Designing a minibinder against PARP15

The target is PARP15-like isoform X2, a protein mono-ADP-ribosyltransferase from Euteleostomi, or possibly one domain of it: MEVRNNHQNNEKRLFHGTSEDTVPIINESGFNRSYAGKNAAYYGNGSYFAVKADYSAQDTYSKPNANGEKFMYLCRVLTGDYTKGQANMIAPPPKGGSGVHMYDSVVDDKIPPSMFIVFHDTQAYPEYLITFK

The starting binder has 86 residues: MELRLDVGSFVVEAKVDNPKIMFEFLDFVAEKIHRPDNEEERQKKMEKLTKEFVKDLEKKGRKYSISVIFRSRDGSFERFYVFKIQ

Predicted complex (target, then binder):
Amino acid sequence: MEVRNNHQNNEKRLFHGTSEDTVPIINESGFNRSYAGKNAAYYGNGSYFAVKADYSAQDTYSKPNANGEKFMYLCRVLTGDYTKGQANMIAPPPKGGSGVHMYDSVVDDKIPPSMFIVFHDTQAYPEYLITFK
Amino acid sequence: MELRLDVGSFVVEAKVDNPKIMFEFLDFVAEKIHRPDNEEERQKKMEKLTKEFVKDLEKKGRKYSISVIFRSRDGSFERFYVFKIQ
């Protein structure tokens, strides 16, 4: 068993916008690999989490239902050591050397980062379901 | 704008008169929230953060209208707040 980065010091609370029909899936199964693949985007098929609530609140991410209600999660995300992402990733890159140790997440090109992408289903945990209108 | 935060065993419901204030509150919570040891601490922490956020708005001279309900999911607890600066 390898020692990863200090997990307790390497977490963030980040937002994830979603549609009404995925809420039960996330509540039941979290952000598992099956869910992550449904919304693959520029950085590949990980799970995407925004630093700011208003970013996740965009209709593209928090899709309104028939009553105009929108949904997002505030999540505990184990971001750990991170690096800039590249297109079409299936896993974070190695930290160097033989690739025994990988980065824990990747980020967008913003400084500071505006979005984190994780690729393992134990890295993200929904803590608060946010319904807004 | 209406907001509902579902925190497992309790729910926070709020009505705010400005969507920007809602997003500022959510960002404030994300920055300040720590994993509590139990659900009673989680509820108390959320109430404390709500009061801190309101105080911060008042200190900055921001005008707002917020009503907030903290409600347990099983119906055993309910606490109602109205915050109004005009």
């Amino acid at each position: 068993m390898e020692v990863r980065n200090n997990h307790q010091n390497n977490e963030k609370r980040l937002f994830h916008g979603t549609s009404e029909d995925t809420v039960p899936i996330i509540n039941e199964s979290g952000f598992n690999r099956s869910y992550a693949g449904k919304n693959a985007a520029y950085y590949g098929n990980g799970s995407y989490f925004a630093v700011k609530a208003d970013y996740s609140a965009q209709d593209t991410y928090s899709k309104p239902n028939a009553n105009g209600e929108k949904f997002m999660y505030l999540c505990r995300v184990l971001t750990g050591d991170y690096t800039k992402g590249q297109a079409n990733m299936i896993a974070p890159p190695p930290k160097g050397g033989s690739g025994v140790h990988m980065y824990d997440s990747v980020v967008d090109d913003k400084i500071p980062p505006s979005m984190f992408i994780v690729f393992h289903d134990t890295q993200a945990y929904p803590e608060y379901l946010i319904t807004f209108k | 704008m209406e907001l509902r935060l579902d925190v497992g065993s309790f729910v926070v419901e709020a009505k705010v008169d400005n969507p920007k204030i809602m997003f500022e509150f959510l960002d404030f919570v994300a920055e300040k929230i720590h994993r509590p040891d139990n659900e009673e601490e989680r509820q108390k922490k959320m109430e404390k953060l709500t009061k801190e956020f309101v105080k911060d708005l008042e200190k900055k001279g921001r005008k707002y209208s917020i009503s907030v309900i903290f409600r347990s999911r099983d119906g055993s607890f309910e606490r109602f707040y109205v915050f109004k600066i005009q």

The binder's first strand pairs with the target strand running from Leu129 to Lys133, while its first helix lies against the target's Phe15, Ala53, Ile130 and Phe132. All structures and outcomes here are computed, and none comes from an experiment. Each mutant carries substitutions in the binder and is compared with the reference, the best design so far.

1. Problem: Does predicted affinity rise or fall with leucine 5 to phenylalanine, leucine 26 to asparagine and isoleucine 33 to threonine? Solution: It falls sharply, and no reliable pose emerges. In the reference, Leu5 rests on the target's Ile130, helix residue Leu26 covers its Phe15, Ala53 and Ile130, and loop residue Ile33 grazes its Arg13 and Tyr128. Polar asparagine plausibly suits that greasy patch poorly, but the three effects cannot be separated.

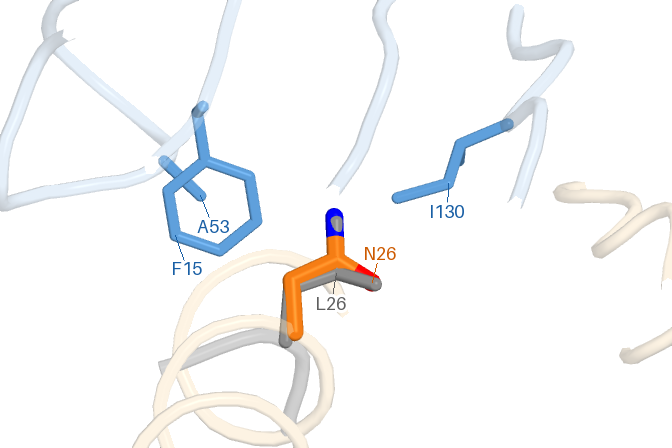
Leucine 26 to asparagine beside the target's Phe15, Ala53 and Ile130, with the old side chain gray, the new one orange and target residues blue. These views use one predicted model apiece and draw its polar contacts as dashes; the text counts only contacts that most of the models share.

2. Problem: Can I order glutamate 2 to lysine, glutamate 13 to asparagine and proline 19 to glutamate without losing predicted binding? Solution: Yes, it should improve, and this mutant becomes the reference. Lys2 keeps the backbone hydrogen bond to the target's Lys133. Positions 13, in the second strand, and 19, in the first helix, make no lasting target contact before or after. The binder's Arg35 no longer sits close to the target's Arg76, which may relieve repulsion, though no single substitution can claim the gain.

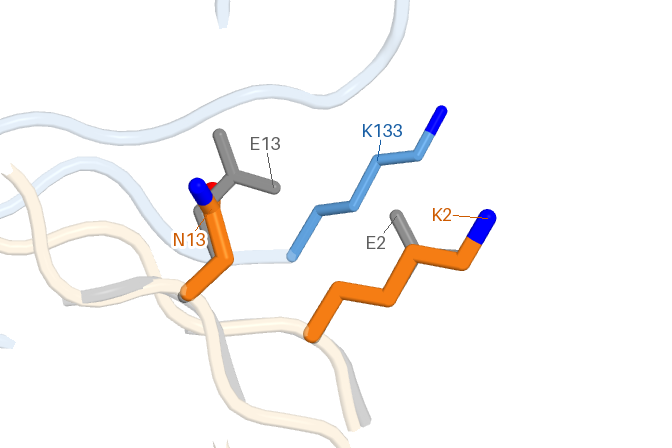
Glutamate 2 to lysine and glutamate 13 to asparagine, shown with the target's Lys133.

3. Problem: Does modelled binding survive phenylalanine 10 to isoleucine, leucine 26 to alanine and isoleucine 33 to valine? Solution: No, it weakens greatly, leaving no trustworthy pose. Phe10, in the second strand, has no steady target contact in the reference, but Leu26 fills the hydrophobic patch and Ile33 now leans on the target's Arg13 and Tyr128. Shortening both probably leaves gaps.

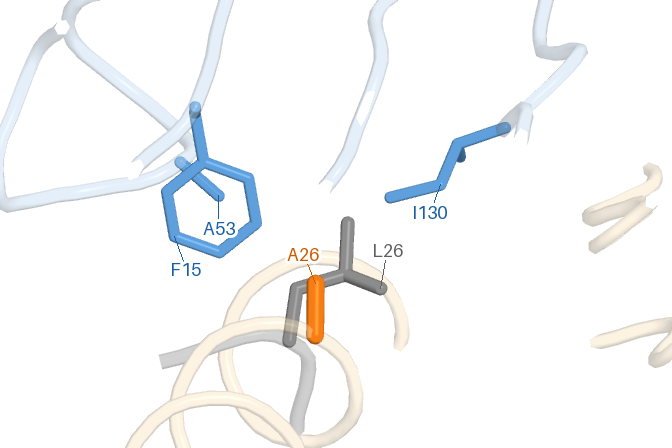
Leucine 26 to alanine, with the target's Phe15, Ala53 and Ile130.

4. Problem: Is the alanine 14 to isoleucine mutant expected to gain or lose affinity? Solution: It is expected to lose affinity. Neither side chain at this second-strand position keeps contact with the target, and the binder's Leu3 even gains packing on the target's Ile130. The contacts do not explain the loss.

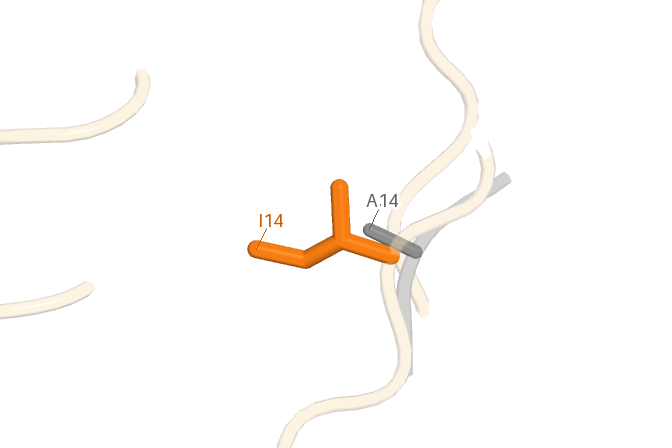
Alanine 14 to isoleucine, with no target residue near enough to draw.

5. Problem: Is it safe for predicted binding to combine leucine 5 to aspartate, aspartate 6 to serine and isoleucine 33 to valine? Solution: No, binding likely drops steeply, and the pose is uncertain. In the reference, Leu5 only brushes the target's Leu129 and Ile130, while Asp6 bonds to Leu129 backbone to backbone. Serine could keep that bond, so the new charge at 5 or the shorter side chain at 33 seems more suspect.

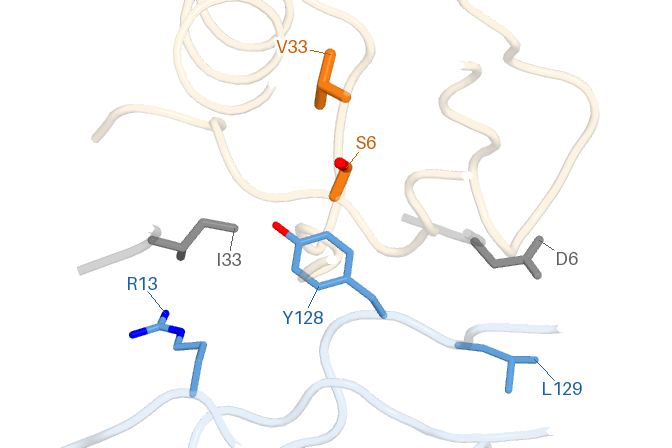
Aspartate 6 to serine and isoleucine 33 to valine, overlaid on the reference pose with the target's Arg13, Tyr128 and Leu129.

6. Problem: Does computed binding stay intact through aspartate 6 to proline, serine 9 to glutamate and leucine 26 to alanine? Solution: No, it is far weaker, with no dependable pose. Proline lacks an amide hydrogen and could disrupt pairing with the target's Leu129, while alanine withdraws most of Leu26's packing surface. Ser9 is a loop residue without steady target contact. Any of the three may contribute.

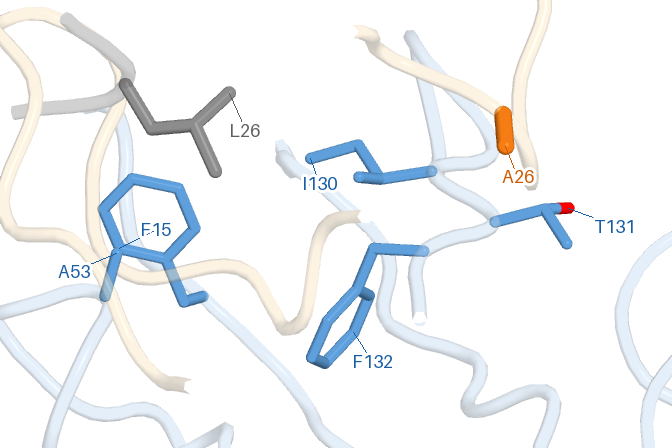
Leucine 26 to alanine, overlaid on the reference pose near the target's Phe15, Ala53, Ile130 and Phe132.

7. Problem: Which way does predicted affinity move with aspartate 6 to phenylalanine, leucine 26 to aspartate and alanine 30 to leucine? Solution: Far down, and the binder finds no convincing pose. Besides altering a strand-pairing residue, this mutant puts a charge where Leu26 meets nonpolar surface, and adds bulk where helix residue Ala30 fits against the target's Phe15 and Leu74. Charge burial and crowding are both plausible causes.

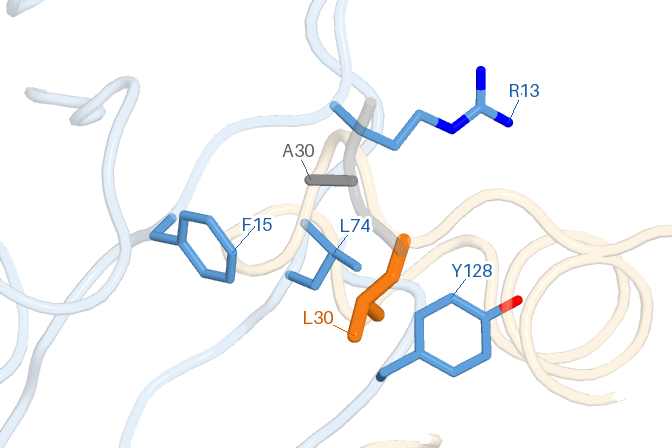
Alanine 30 to leucine, overlaid on the reference pose with the target's Arg13, Phe15, Leu74 and Tyr128.

8. Problem: Can I order methionine 1 to alanine, leucine 5 to histidine and alanine 30 to leucine and expect binding to hold? Solution: No, predicted binding drops heavily, and the binder docks differently. Ala1 loses methionine's packing on the target's Lys133, and His5 has no steady contact. Leu30 meets the target's Arg13 and Leu74, where alanine meets Phe15 and Leu74. The larger side chain may displace the helix, but it is not tested alone.

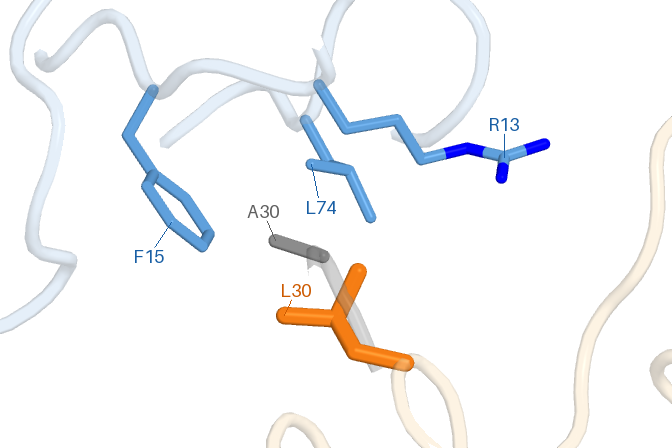
Alanine 30 to leucine, with the target's Arg13, Phe15 and Leu74.

9. Problem: Does predicted binding come through leucine 5 to proline intact? Solution: No, it weakens. Pro5 loses leucine's light touch on the target, and the pose shifts. The binder's Met1 and Lys2 let go of the target's Lys133, and Arg4 releases Thr131. The binder's Phe10 and Val12 instead form backbone bonds to the target's Leu129 and Thr131, with Phe10 also resting on Tyr128. Leucine apparently helps keep the first strand in its pairing position.

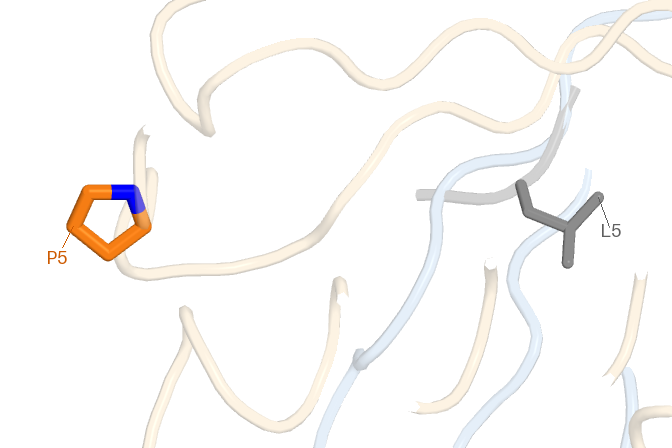
Leucine 5 to proline, with the old binder laid onto the new pose and no target residue close enough to show.

10. Problem: Does phenylalanine 23 to tryptophan gain or lose modelled affinity? Solution: It loses affinity in the model. Both rings at this helix position pack against the target's Ala53, Asp54, Ala57 and Phe132, and the binder's Arg4 adds packing on the target's Thr131. The contacts give no clear cause, though the larger ring may fit the same space less comfortably.

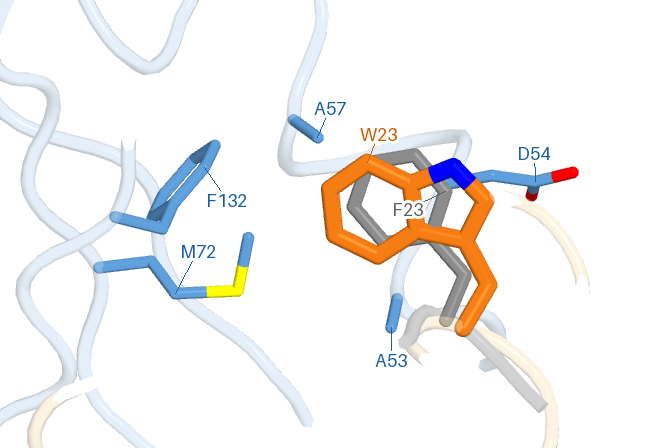
Phenylalanine 23 to tryptophan among the target's Ala53, Asp54, Ala57, Met72 and Phe132.

11. Problem: Could I order leucine 26 to phenylalanine without worrying about predicted binding? Solution: No, it likely drops. The ring keeps leucine's three target partners and also reaches Phe132. However, the binder's Met1 leaves the target's Lys133, and its Arg35 presses against the target's like-charged Arg76. The patch seems to select for shape as well as hydrophobicity.

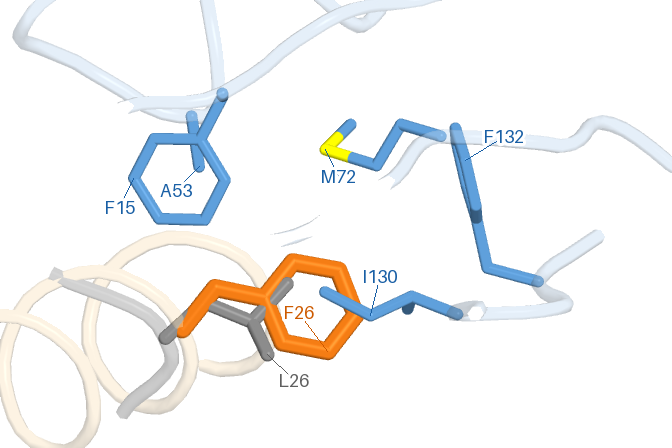
Leucine 26 to phenylalanine, with the target's Phe15, Ala53, Met72, Ile130 and Phe132.

12. Problem: Does computed binding withstand phenylalanine 23 to leucine, leucine 26 to alanine and proline 36 to valine? Solution: No, it weakens greatly, and the pose moves. Leu23 misses the target's Phe132, Ala26 retains only Phe15, and Val36 loses proline's faint loop contacts with the target's Arg13, Arg76 and Glu127. The binder's Glu19 now reaches the target's Phe132 and its Ile33 hydrogen-bonds to the target's Arg13, but the two like-charged arginines approach again. Thinner helix packing is a likely contributor.

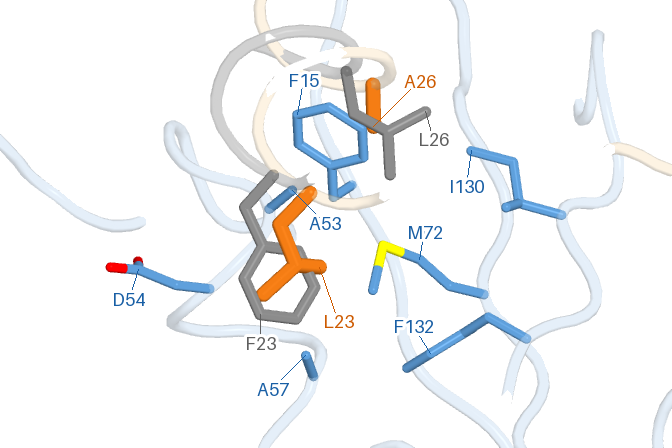
Phenylalanine 23 to leucine and leucine 26 to alanine, facing target residues including Phe15, Ala53, Ile130 and Phe132.

13. Problem: Is affinity predicted to rise or fall with valine 7 to lysine? Solution: It is predicted to fall. Val7, in the first strand, sits against the target's Tyr128, whereas lysine finds no steady partner. The pose shifts, bringing the binder's Arg42 onto that tyrosine and taking Met1 off the target's Lys133. A compact nonpolar group probably suits the ring better than a flexible, charged one.

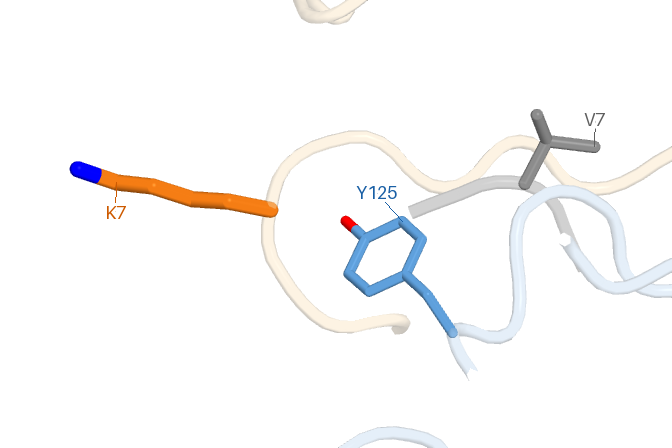
Valine 7 to lysine near the target's Tyr125, with the old binder laid onto the new pose.

14. Problem: Can I order serine 9 to lysine without sacrificing predicted binding? Solution: Yes, it should improve, and Lys9 joins the three earlier substitutions in the new reference. Neither serine nor lysine in this loop holds a target contact, so the contacts leave the gain unexplained.

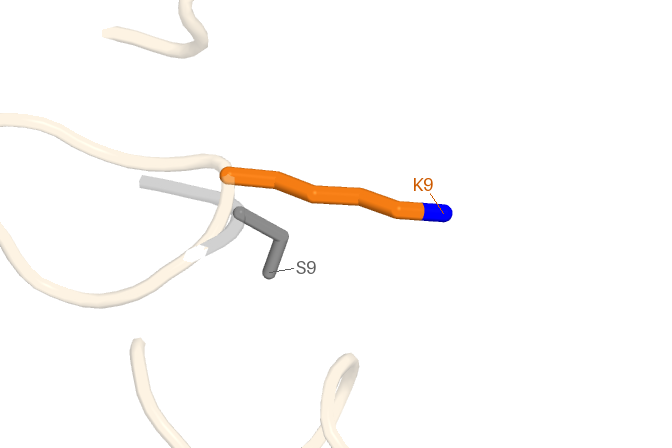
Serine 9 to lysine, with no target residue within drawing range.

15. Problem: With Lys9 in place, does modelled binding survive leucine 5 to proline? Solution: No, it is much weaker. Pro5 loses touch with the target and the pose slides. The binder's Met1, Lys2 and Arg4 again release the target's Lys133 and Thr131. This time its Arg42 gains packing on the target's Tyr128, but no replacement backbone bonds appear.

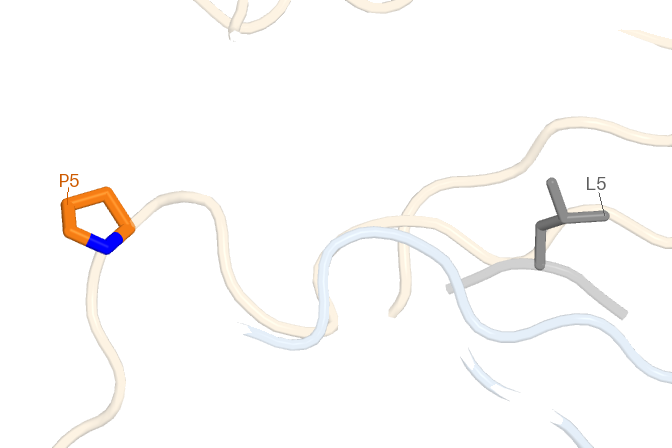
Leucine 5 to proline, with the old binder placed on the new pose and no target residue near enough to draw.

16. Problem: Does leucine 5 to aspartate, on its own, gain or lose predicted affinity? Solution: It loses a great deal. Aspartate gives up leucine's glancing contact with the target's Leu129 and Ile130, and the binder adopts another pose. So large a cost for so light a contact suggests that Leu5 has a structural role, perhaps seating the first strand against the binder's own core.

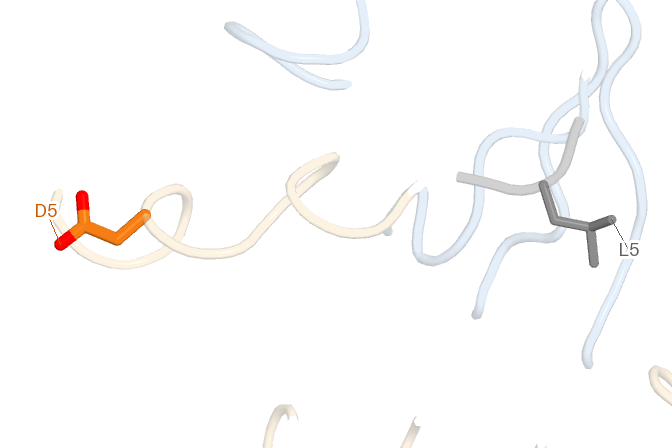
Leucine 5 to aspartate, with the old binder laid onto the new pose and no target residue in range.

17. Problem: Can I expect binding to hold if I order methionine 22 to serine, leucine 26 to alanine and arginine 35 to aspartate? Solution: No, predicted binding falls sharply, and no reliable pose remains. In the reference, helix residue Met22 lies on the target's Phe132, and loop residue Arg35 skims its Arg13. Aspartate might suit that positive neighbour, but any benefit is hidden in a mutant that also trims two hydrophobic helix contacts.

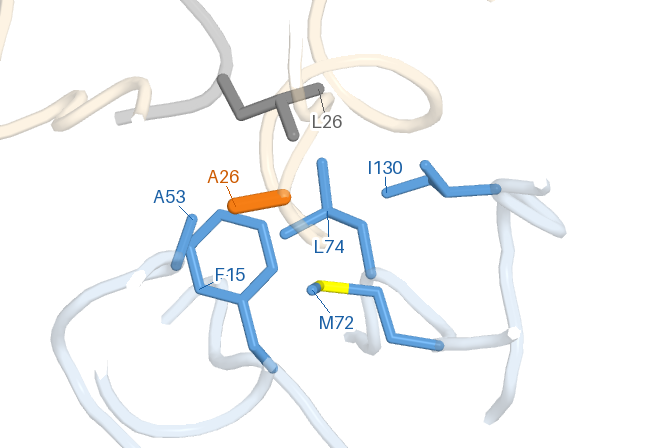
Leucine 26 to alanine, overlaid on the reference pose with the target's Phe15, Ala53, Met72, Leu74 and Ile130.

18. Problem: Does computed binding survive methionine 1 to arginine, valine 12 to leucine and methionine 22 to serine? Solution: No, it weakens greatly, without a credible pose. Arginine brings a positive charge to where Met1 packs on the target's Lys133, and serine is probably too short and polar to cover its Phe132. Val12, in the second strand, has no steady target contact in the reference. Their individual shares are unknown.

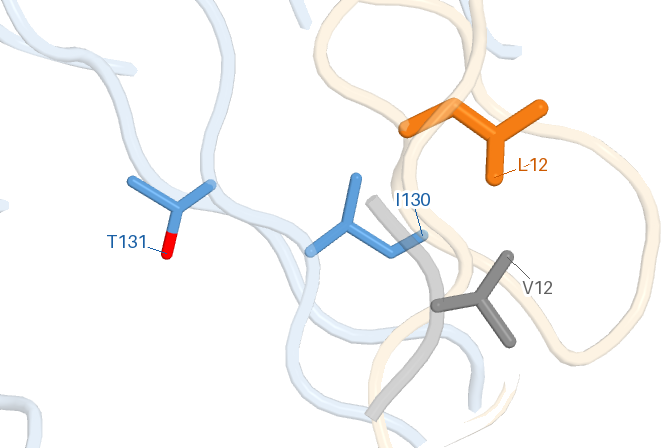
Valine 12 to leucine, overlaid on the reference pose with the target's Ile130 and Thr131.

The best design overall is mutant 14: MKLRLDVGKFVVNAKVDNEKIMFEFLDFVAEKIHRPDNEEERQKKMEKLTKEFVKDLEKKGRKYSISVIFRSRDGSFERFYVFKIQ

It carries glutamate 2 to lysine, serine 9 to lysine, glutamate 13 to asparagine and proline 19 to glutamate. Its predicted binding is far better than the starting binder's, and its interface is modelled with confidence.

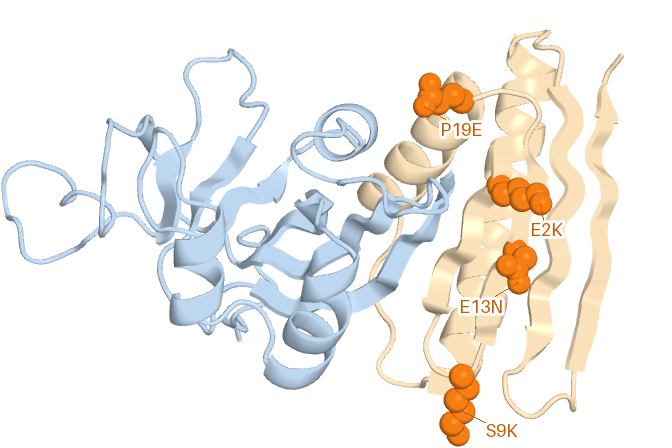
The final complex, with the target pale blue, the binder pale orange and side chains that differ from the start as orange spheres.

For this target, the predictions favor an undisturbed first strand, with the binder's Lys2, Arg4 and Asp6 making backbone bonds to the target's Lys133, Thr131 and Leu129. On that strand, Met1 rests on the target's Lys133, Val7 supplies a compact nonpolar partner for its Tyr128, and Leu5 is worth keeping despite its slight contact.

On the helix, they favor a fitted hydrophobic face: Met22 and Phe23 against the target's Phe132, Leu26 over its Phe15, Ala53 and Ile130, and small Ala30 beside its Phe15 and Leu74. The binder's Asp27 forms a salt bridge with the target's Lys52 and a hydrogen bond to its Ala53 backbone, while the binder's Ile33 and Met46 pack on the target's Tyr128.

The predictions argue against proline or aspartate at binder position 5, lysine at 7, isoleucine at 14, tryptophan at 23 and phenylalanine at 26. Small or polar residues at 22 and 26, and leucine at 30, also look unfavorable, though they are tested only in combinations. The favored substitutions leave the hydrophobic face intact and place polar or charged side chains around it.